User: The target is bacterial methionyl-tRNA formyltransferase, and the binder is an antibody Fv.

Target sequence: MATYEGWCKADDVQVKWEENTSTVFNMIRGADPQPGANTTFNGTKLSLYDAAASSDNTAIPGTVISIGEFGIQISTGDGAVNIGRVRESGSGKVTSSEWAESVGLAVGDLLGT

Starting design: VH: DVQLQESGPGLVKPSQSLSLTCTVTGYDSKYKNDINWIRQFPGNKLEWMGYITFSGRTDYNPSLKSRISITRDTSKNQFFLQLNSVTTEDTATYYCAIATYLGLYWGQGTLVTVSA VL: DIVLTQSPTIMSVSPGEKVTLTCSASSSVDSYYFYWYQQKPGSSPKVWIYSTSYLASGVPARFSGSGSGTSYSLTISSMEAEDAASYFCLQRNGKRYTFGGGTKLELK

Structure prediction before any mutation:
């Protein structure tokens, strides 16, 4: 069921990494802090926060390009976005670096799978 | 540009330990890439030996059992391989490699010969 | 562990001929985490094709890759002398890597 004035179910705010950077960036920022745009990693949903757009070279959309102190950088259809914080269901927001360590995220992993 | 350089003794006697250093230059330390060790035997067969993460977590090829250790010195961008109780079957070219989103990026390799 | 098998071990090819190198896996491999590496004598392996079909920077367009599941191939549309090298397939599962045994491609 859709929600009023930009609120919607988490499943309705799924990031499609193949979209262009501006579309992906605006979706994540528009859903921040509620309901949170989501993606998946190894079948587990996570919400994405603190997006910043980038014009760096793209890899295959959804590819984790870098993991670092300022976040994780993920490829889009024509650029990349950096994600500063994430949340798994039932947990609080954590930095992307902390999350990456806890789940064993590798550079080159594919999100949205 | 990132460069990886392996160094260490080229000759090791059986039953001793093999110790190698991987020195990484041109790497932006703000990024957190895993370092892998791979060896190539005479006859070209490749074997993944293990990795160490930016936080120091390791995983090893089960075939190397408890005789392998990979460590790092975060202050010097150096990574170390130790292989204990070597035999002539450990003669190989040893590589370190950085895991990138495009795959492994390999160092130059260093030959280690194990002979009595 | 997934076993990658490459055959033949050595392939001799005349200039201009089409080349197809194959790699088979003992169980299904995620094509996104499947790679081809090129190695010339005296040099370290280099990423040649990543994610099954994407050419690494500087790789000539005569190269292509394809495959899914347990069957993968690297194709050179027209053999050039500079293409003589050993080619290894490789897959990643989590952070663990396995390699094929390699095919040495020689110029006839």
């Amino acid at each position: 069921m859709a929600t009023y004035e930009g609120w919607c179910k988490a499943d309705d705010v799924q990031v499609k990494w193949e979209e262009n950077t501006s579309t992906v960036f605006n979706m994540i920022r528009g859903a921040d802090p509620q309901p949170g745009a989501n993606t998946t990693f190894n079948g587990t949903k996570l919400s994405l926060y603190d997006a910043a757009a980038s014009s760096d070279n793209t890899a295959i959309p959804g590819t984790v390009i870098s993991i670092g102190e300022f976040g994780i950088q993920i490829s889009t259809g024509d650029g990349a976005v950096n994600i500063g914080r994430v949340r798994e269901s039932g947990s609080g927001k954590v930095t992307s670096s902390e999350w990456a360590e806890s789940v064993g995220l590798a550079v080159g992993d594919l999100l949205g799978t | 540009d990132v460069q990886l350089q392996e160094s260490g003794p080229g000759l090791v006697k059986p039953s001793q330990s093999l110790s190698l250093t991987c020195t990484v230059t041109g790497y932006d330390s703000k990024y957190k890439n895993d370092i892998n060790w791979i060896r190539q035997f005479p006859g070209n067969k490749l074997e993944w030996m293990g990795y160490i993460t930016f936080s120091g977590r390791t995983d090893y090829n089960p075939s190397l059992k408890s005789r392998i250790s990979i460590t790092r010195d975060t202050s010097k961008n150096q990574f170390f391989l130790q292989l204990n109780s070597v035999t002539t079957e450990d003669t190989a070219t040893y590589y370190c490699a950085i895991a990138t989103y495009l795959g492994l990026y390999w160092g130059q390799g260093t030959l280690v010969t194990v002979s009595a | 562990d997934i076993v990658l098998t490459q055959s033949p071990t050595i392939m001799s090819v005349s200039p201009g001929e089409k080349v197809t190198l194959t790699c088979s896996a003992s169980s299904s491999v995620d094509s996104y985490y499947f790679y081809w590496y090129q190695q010339k004598p005296g040099s370290s392996p280099k990423v040649w094709i990543y994610s099954t079909s994407y050419l690494a920077s500087g790789v000539p367009a005569r190269f292509s890759g394809s495959g899914s599941g347990t069957s993968y191939s690297l194709t050179i549309s027209s053999m050039e002398a500079e293409d003589a090298a050993s080619y290894f397939c490789l897959q990643r599962n989590g952070k663990r890597y396995t390699f094929g045994g390699g095919t040495k491609l020689e110029l006839k």

How does the design sit?

Expert: The structures and binding effects here are all computed, not measured, and could be mistaken. Numbering is sequential along each chain, and "the parent" is the best design so far.

Heavy-chain Y31 and K32 lie along target strand residues S66 to G68. Heavy-chain S55 and R57 meet target E101, while heavy-chain Y101 rests against target A59, T63 and I65. Light-chain Y32 and Y54 touch target I60, and light-chain Y32, Y33, R92 and K95 line the target loop from G104 to L110.

User: Heavy-chain R57, in CDR-H2, forms a salt bridge with target E101 and hydrogen-bonds to its backbone. Does R57->Q push affinity up or down?

Expert: Far down, by prediction. No reliable pose emerges. Glutamine is shorter and uncharged, so it may lose a hold on E101 that matters in this particular parent.

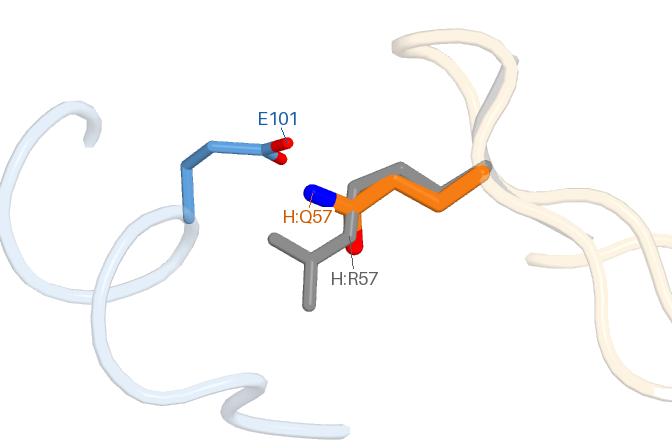
Heavy-chain R57->Q near target E101, with the old side chain gray, the new one orange and the target blue. The close-ups each come from a single predicted structure, whose polar contacts are dashed; the text follows the consensus of the predictions, so the two can differ.

User: In CDR-L1, light-chain Y32 touches target I60, G108 and L110, hydrogen-bonding to T63 and the G108 backbone. Light-chain Y33 touches target D109 and bonds to the L110 backbone. How would Y32->L with Y33->F fare?

Expert: Much worse than the parent, the prediction says, with no dependable placement. Both hydroxyls disappear, suggesting that hydrophobic contact alone is insufficient here, though the changes aren't separated.

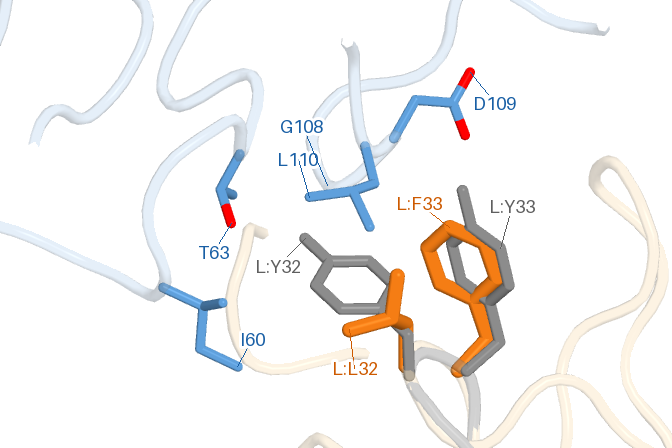
Light-chain Y32->L and Y33->F with target I60, T63 and G108 to L110.

User: Heavy-chain K32, in CDR-H1, pairs backbones with target I67, touches G68 and hydrogen-bonds to S97. Give me a call on K32->Y plus heavy-chain R57->K, beside target E101: keep, cut, or indifferent?

Expert: Keep; predicted binding improves, and this variant becomes the parent. Heavy-chain Y32 retains the backbone bond and lies against target I67, G68, E69 and S97. Heavy-chain K30 gains a backbone pairing with target E69, while heavy-chain K57 only grazes target E101. The ring may seat the loop along the strand, but neither change can claim the credit alone.

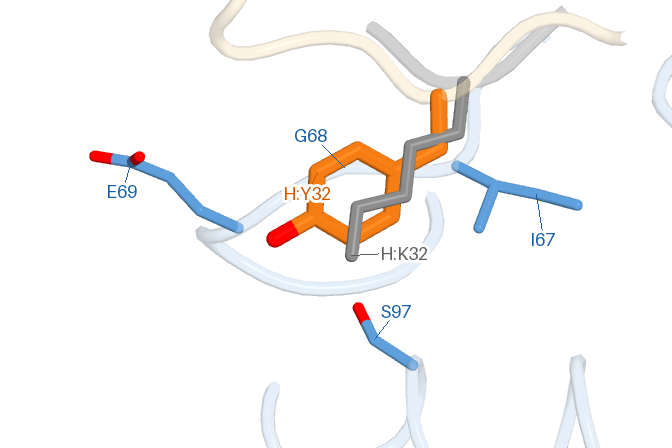
Heavy-chain K32->Y with target I67, G68, E69 and S97.

User: With that ring covering the target strand, is it true that heavy-chain Y32->R would leave binding unaffected?

Expert: No, binding is expected to drop. Arginine keeps only the backbone bond to target I67, so the ring's broad contact probably contributes.

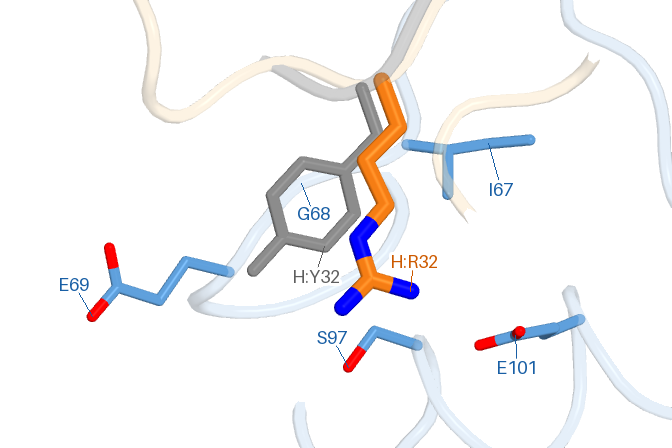
Heavy-chain Y32->R with target I67 to E69, S97 and E101.

User: Light-chain R92, in CDR-L3, forms a salt bridge with target D109. Does R92->I leave binding intact?

Expert: No, it severely impairs modelled binding. Isoleucine finds no stable contact and the antibody sits differently, suggesting that the charge pair anchors the pose.

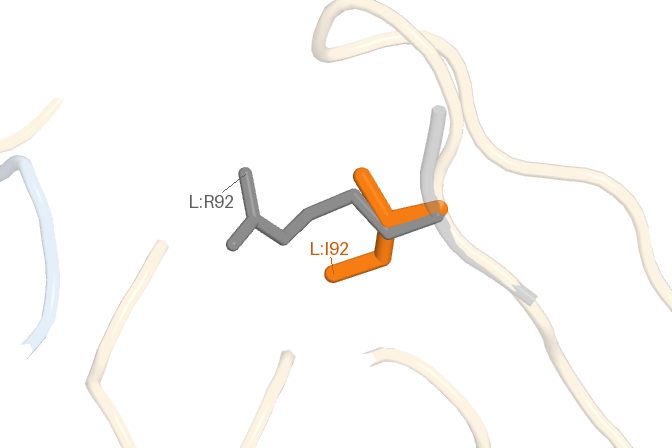
Light-chain R92->I, with no target residue drawn.

User: Nearby, light-chain K95 rests on target G104 and A106. Does K95->N do anything to binding at all?

Expert: Yes, it weakens predicted binding. The pose shifts, and asparagine merely brushes target S55. It may be too short to reach the original loop.

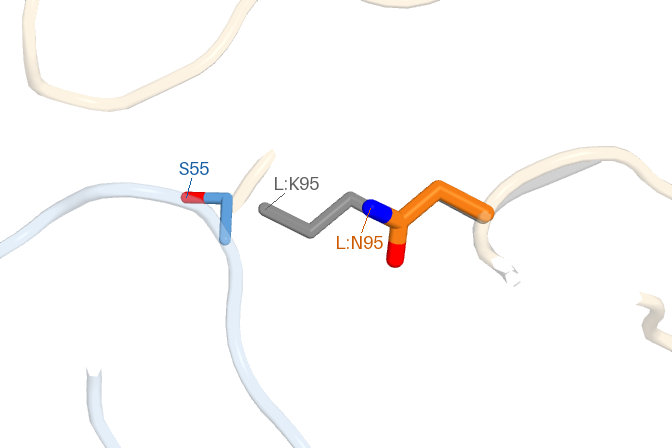
Light-chain K95->N with target S55.

User: Heavy-chain Y32 covers target I67 to E69 and S97, while heavy-chain T100, in CDR-H3, grazes target V107. Do Y32->S and T100->L move affinity up or down?

Expert: Down, as computed. Serine keeps only its contact and backbone bond with target I67, leucine still just grazes V107, and heavy-chain K30 stops resting on target E69. Losing the ring is a plausible cause, though leucine may contribute.

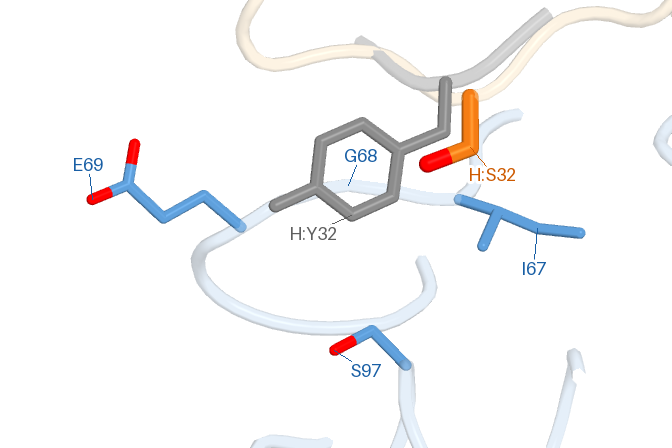
Heavy-chain Y32->S with target I67, G68, E69 and S97.

User: Light-chain Y32 and Y33 hold the target backbone at G108 and L110. How would a variant carrying Y32->N and Y33->R fare?

Expert: It is predicted to be on par with the parent, which stays. Asparagine keeps the bond to target G108 and touches L110, while arginine forms a salt bridge with target D109. These polar contacts may offset the lost aromatic surface.

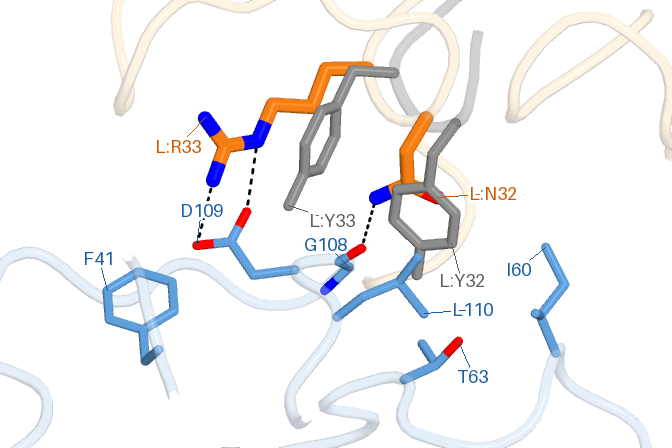
Light-chain Y32->N and Y33->R with target I60, T63 and G108 to L110.

User: Heavy-chain Y101, in CDR-H3, lies against target A59, T63 and I65. Is Y101->R one to keep, cut, or shrug at?

Expert: Cut; computed binding worsens sharply. Arginine hydrogen-bonds to target T58 and still touches I65, and light-chain Y50 reaches target I60, but heavy-chain K30 and Y32 lose their packing against target E69. This largely nonpolar patch probably suits a ring better than a charge.

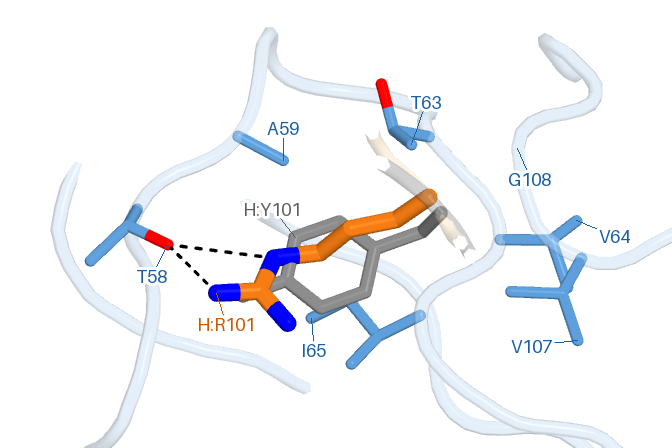
Heavy-chain Y101->R with target T58, A59, T63 and I65.

User: Back at light-chain K95, against target G104 and A106, would K95->M leave binding unaffected?

Expert: No, predicted binding falls. In an altered pose, methionine only skims target A53 and S55. It is nearly as long as lysine, so the charged, hydrogen-bonding tip seems to matter.

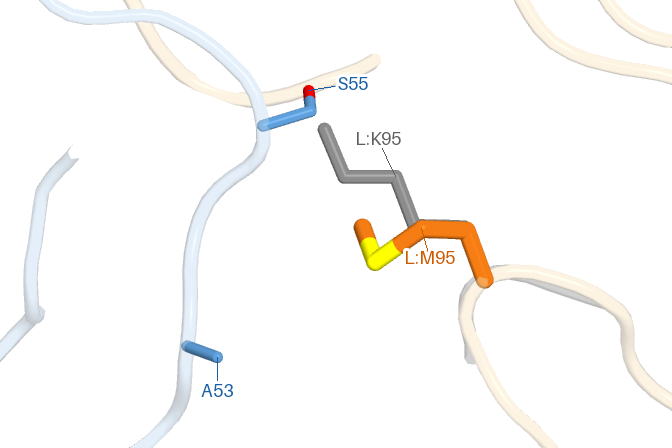
Light-chain K95->M with target A53 and S55.

User: Heavy-chain K57 makes only glancing contact with target E101. Does K57->D leave binding intact?

Expert: Yes, essentially untouched in the prediction, and the parent stays. Aspartate puts a like charge near target E101, while heavy-chain Y32 gains a hydrogen bond to the target E69 backbone. This parent apparently needs no positive charge here. The contacts don't fully explain why glutamine costs the starting design so much.

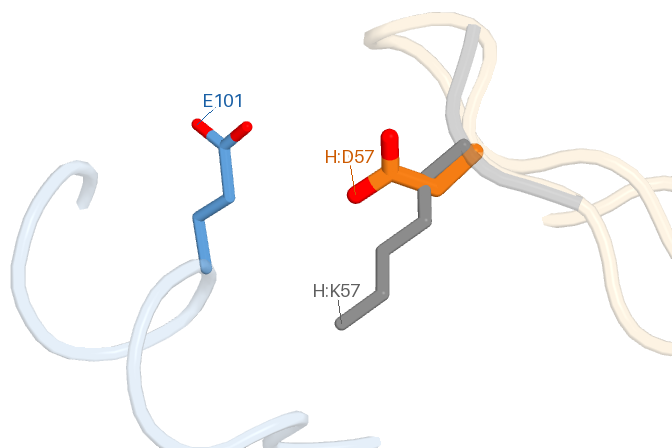
Heavy-chain K57->D with target E101.

User: Light-chain Y32 and Y33 span target I60, T63 and G108 to L110. Does Y32->K with Y33->N do anything to binding?

Expert: Yes, modelled binding weakens. Lysine touches target L110, asparagine hardly reaches G108, and heavy-chain K30 loses its packing against target E69. Unlike the asparagine and arginine pair, this one supplies no hydrogen bond or salt bridge, which may explain the difference.

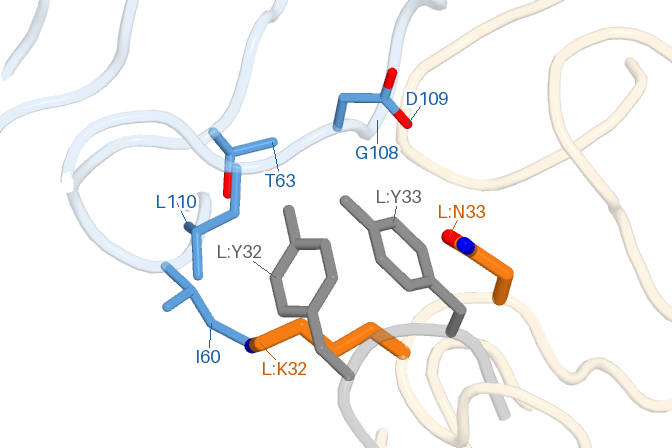
Light-chain Y32->K and Y33->N with target I60, T63 and G108 to L110.

User: Heavy-chain S55, in CDR-H2, hydrogen-bonds to target E101, as light-chain Y32 does to target T63 and G108. Which way do heavy-chain S55->G and light-chain Y32->D push affinity?

Expert: Steeply down, by prediction, with no trustworthy pose. Glycine removes a hydroxyl, and aspartate may be repelled by target D109. Either or both could be responsible.

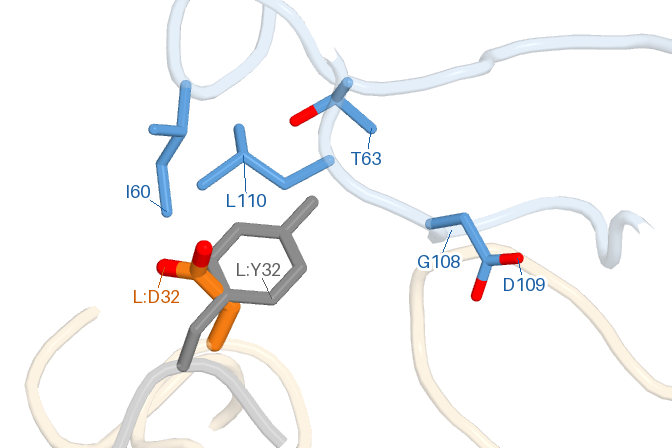
Light-chain Y32->D with target I60, T63 and G108 to L110.

User: Were the binder to carry light-chain K95->R, where lysine rests on target G104 and A106, how would it fare?

Expert: Better, in the prediction, and it becomes the parent. Arginine still touches target A106 and adds hydrogen bonds to the G104 and L105 backbone, although heavy-chain Y32 loses contact with target S97. Its guanidinium group keeps the charge and probably reaches backbone carbonyls that lysine misses.

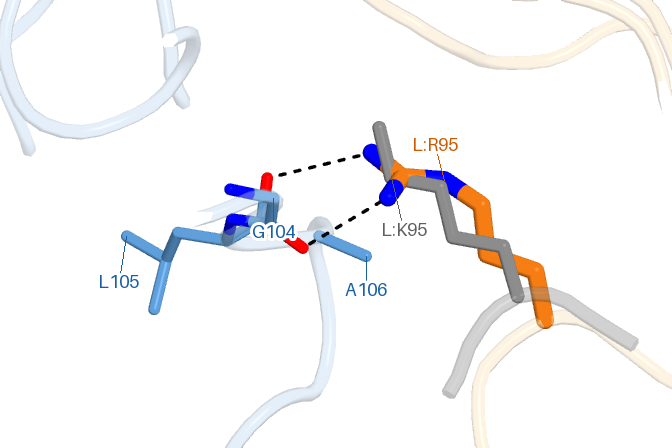
Light-chain K95->R with target G104, L105 and A106.

User: Light-chain R95 now holds that loop, and light-chain Y32 meets target I60, T63, G108 and L110. What's your call on Y32->Q with R95->F?

Expert: Cut; expected binding is far worse. The antibody moves elsewhere, with glutamine bonding to target R85 and K93, and phenylalanine against target R29 and D32. Together the changes probably remove too much of the original grip.

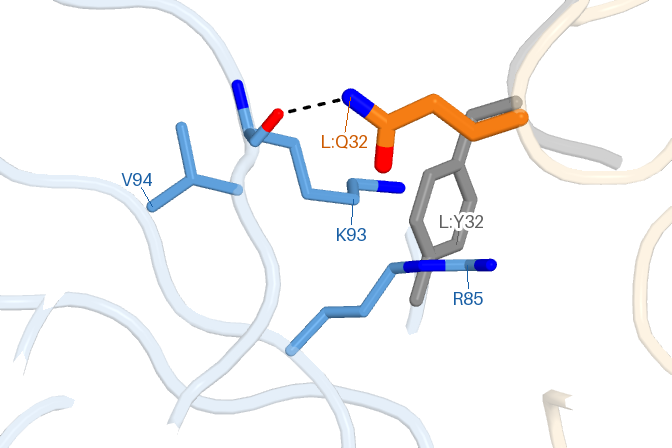
Light-chain Y32->Q with target R85, K93 and V94.

User: Light-chain R92 still pairs with target D109. Is it true that R92->T would leave binding unaffected?

Expert: No, predicted binding drops greatly. Threonine makes no lasting contact, and the pose changes. As with isoleucine, the missing salt bridge is the likely reason.

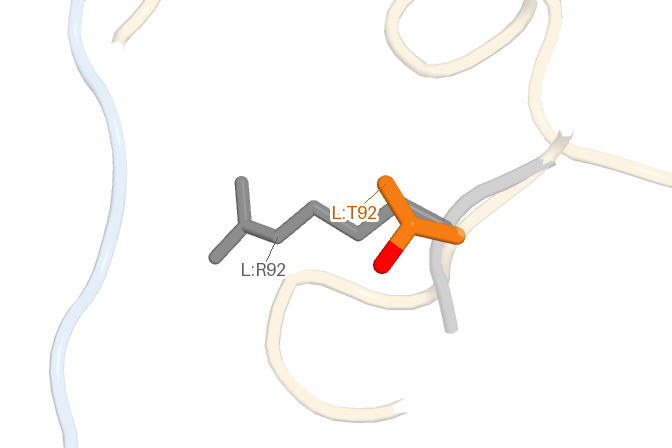
Light-chain R92->T, with no target residue drawn.

User: Heavy-chain Y32 covers target I67 to E69, and light-chain Y32 bonds to target T63 and G108. Does heavy-chain Y32->F with light-chain Y32->L leave binding intact?

Expert: No, computed binding suffers badly. Phenylalanine only brushes target I67 and G68, and leucine keeps just target L110. Heavy-chain T53 and F54 gain contacts around target E101, but heavy-chain K30 and Y31 lose packing against target E69 and F70, and light-chain R95 loses its bond to target G104. The lost hydroxyls may matter, though neither change is isolated.

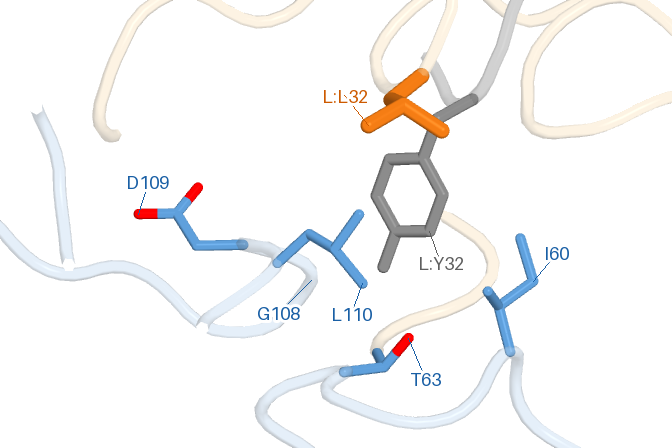
Light-chain Y32->L with target I60, T63 and G108 to L110.

User: Which design comes out best?

Expert: The one carrying heavy-chain K32->Y and R57->K with light-chain K95->R. It is predicted to bind far better than the start, with a confidently modelled interface in which heavy-chain K57 now forms a salt bridge with target E101.

Final design: VH: DVQLQESGPGLVKPSQSLSLTCTVTGYDSKYYNDINWIRQFPGNKLEWMGYITFSGKTDYNPSLKSRISITRDTSKNQFFLQLNSVTTEDTATYYCAIATYLGLYWGQGTLVTVSA VL: DIVLTQSPTIMSVSPGEKVTLTCSASSSVDSYYFYWYQQKPGSSPKVWIYSTSYLASGVPARFSGSGSGTSYSLTISSMEAEDAASYFCLQRNGRRYTFGGGTKLELK

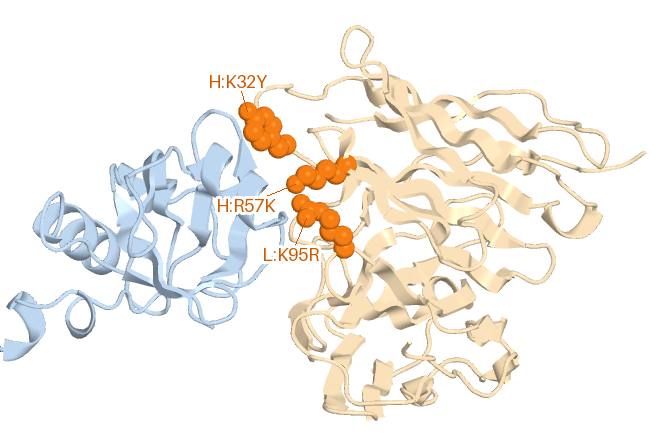
The whole final complex, with the target pale blue, the binder pale orange and the changed side chains as orange spheres.

User: What does this target want from a binder?

Expert: The predictions favor tyrosine at heavy-chain 32, along the target strand at I67 and G68, and at heavy-chain 101, over target A59, T63 and I65. They favor arginine at light-chain 92, paired with target D109, and at light-chain 95, bonding to the target backbone at G104 and L105.

Light-chain 32 and 33 seem to need side chains that bond to the target's G108 to L110 stretch: tyrosines serve, as does asparagine followed by arginine. Heavy-chain 57 tolerates either lysine or aspartate with heavy-chain Y32 present.

The predictions disfavor giving up those heavy-chain rings, putting neutral residues at light-chain 92 or 95, and stripping the polar contacts from light-chain 32 and 33.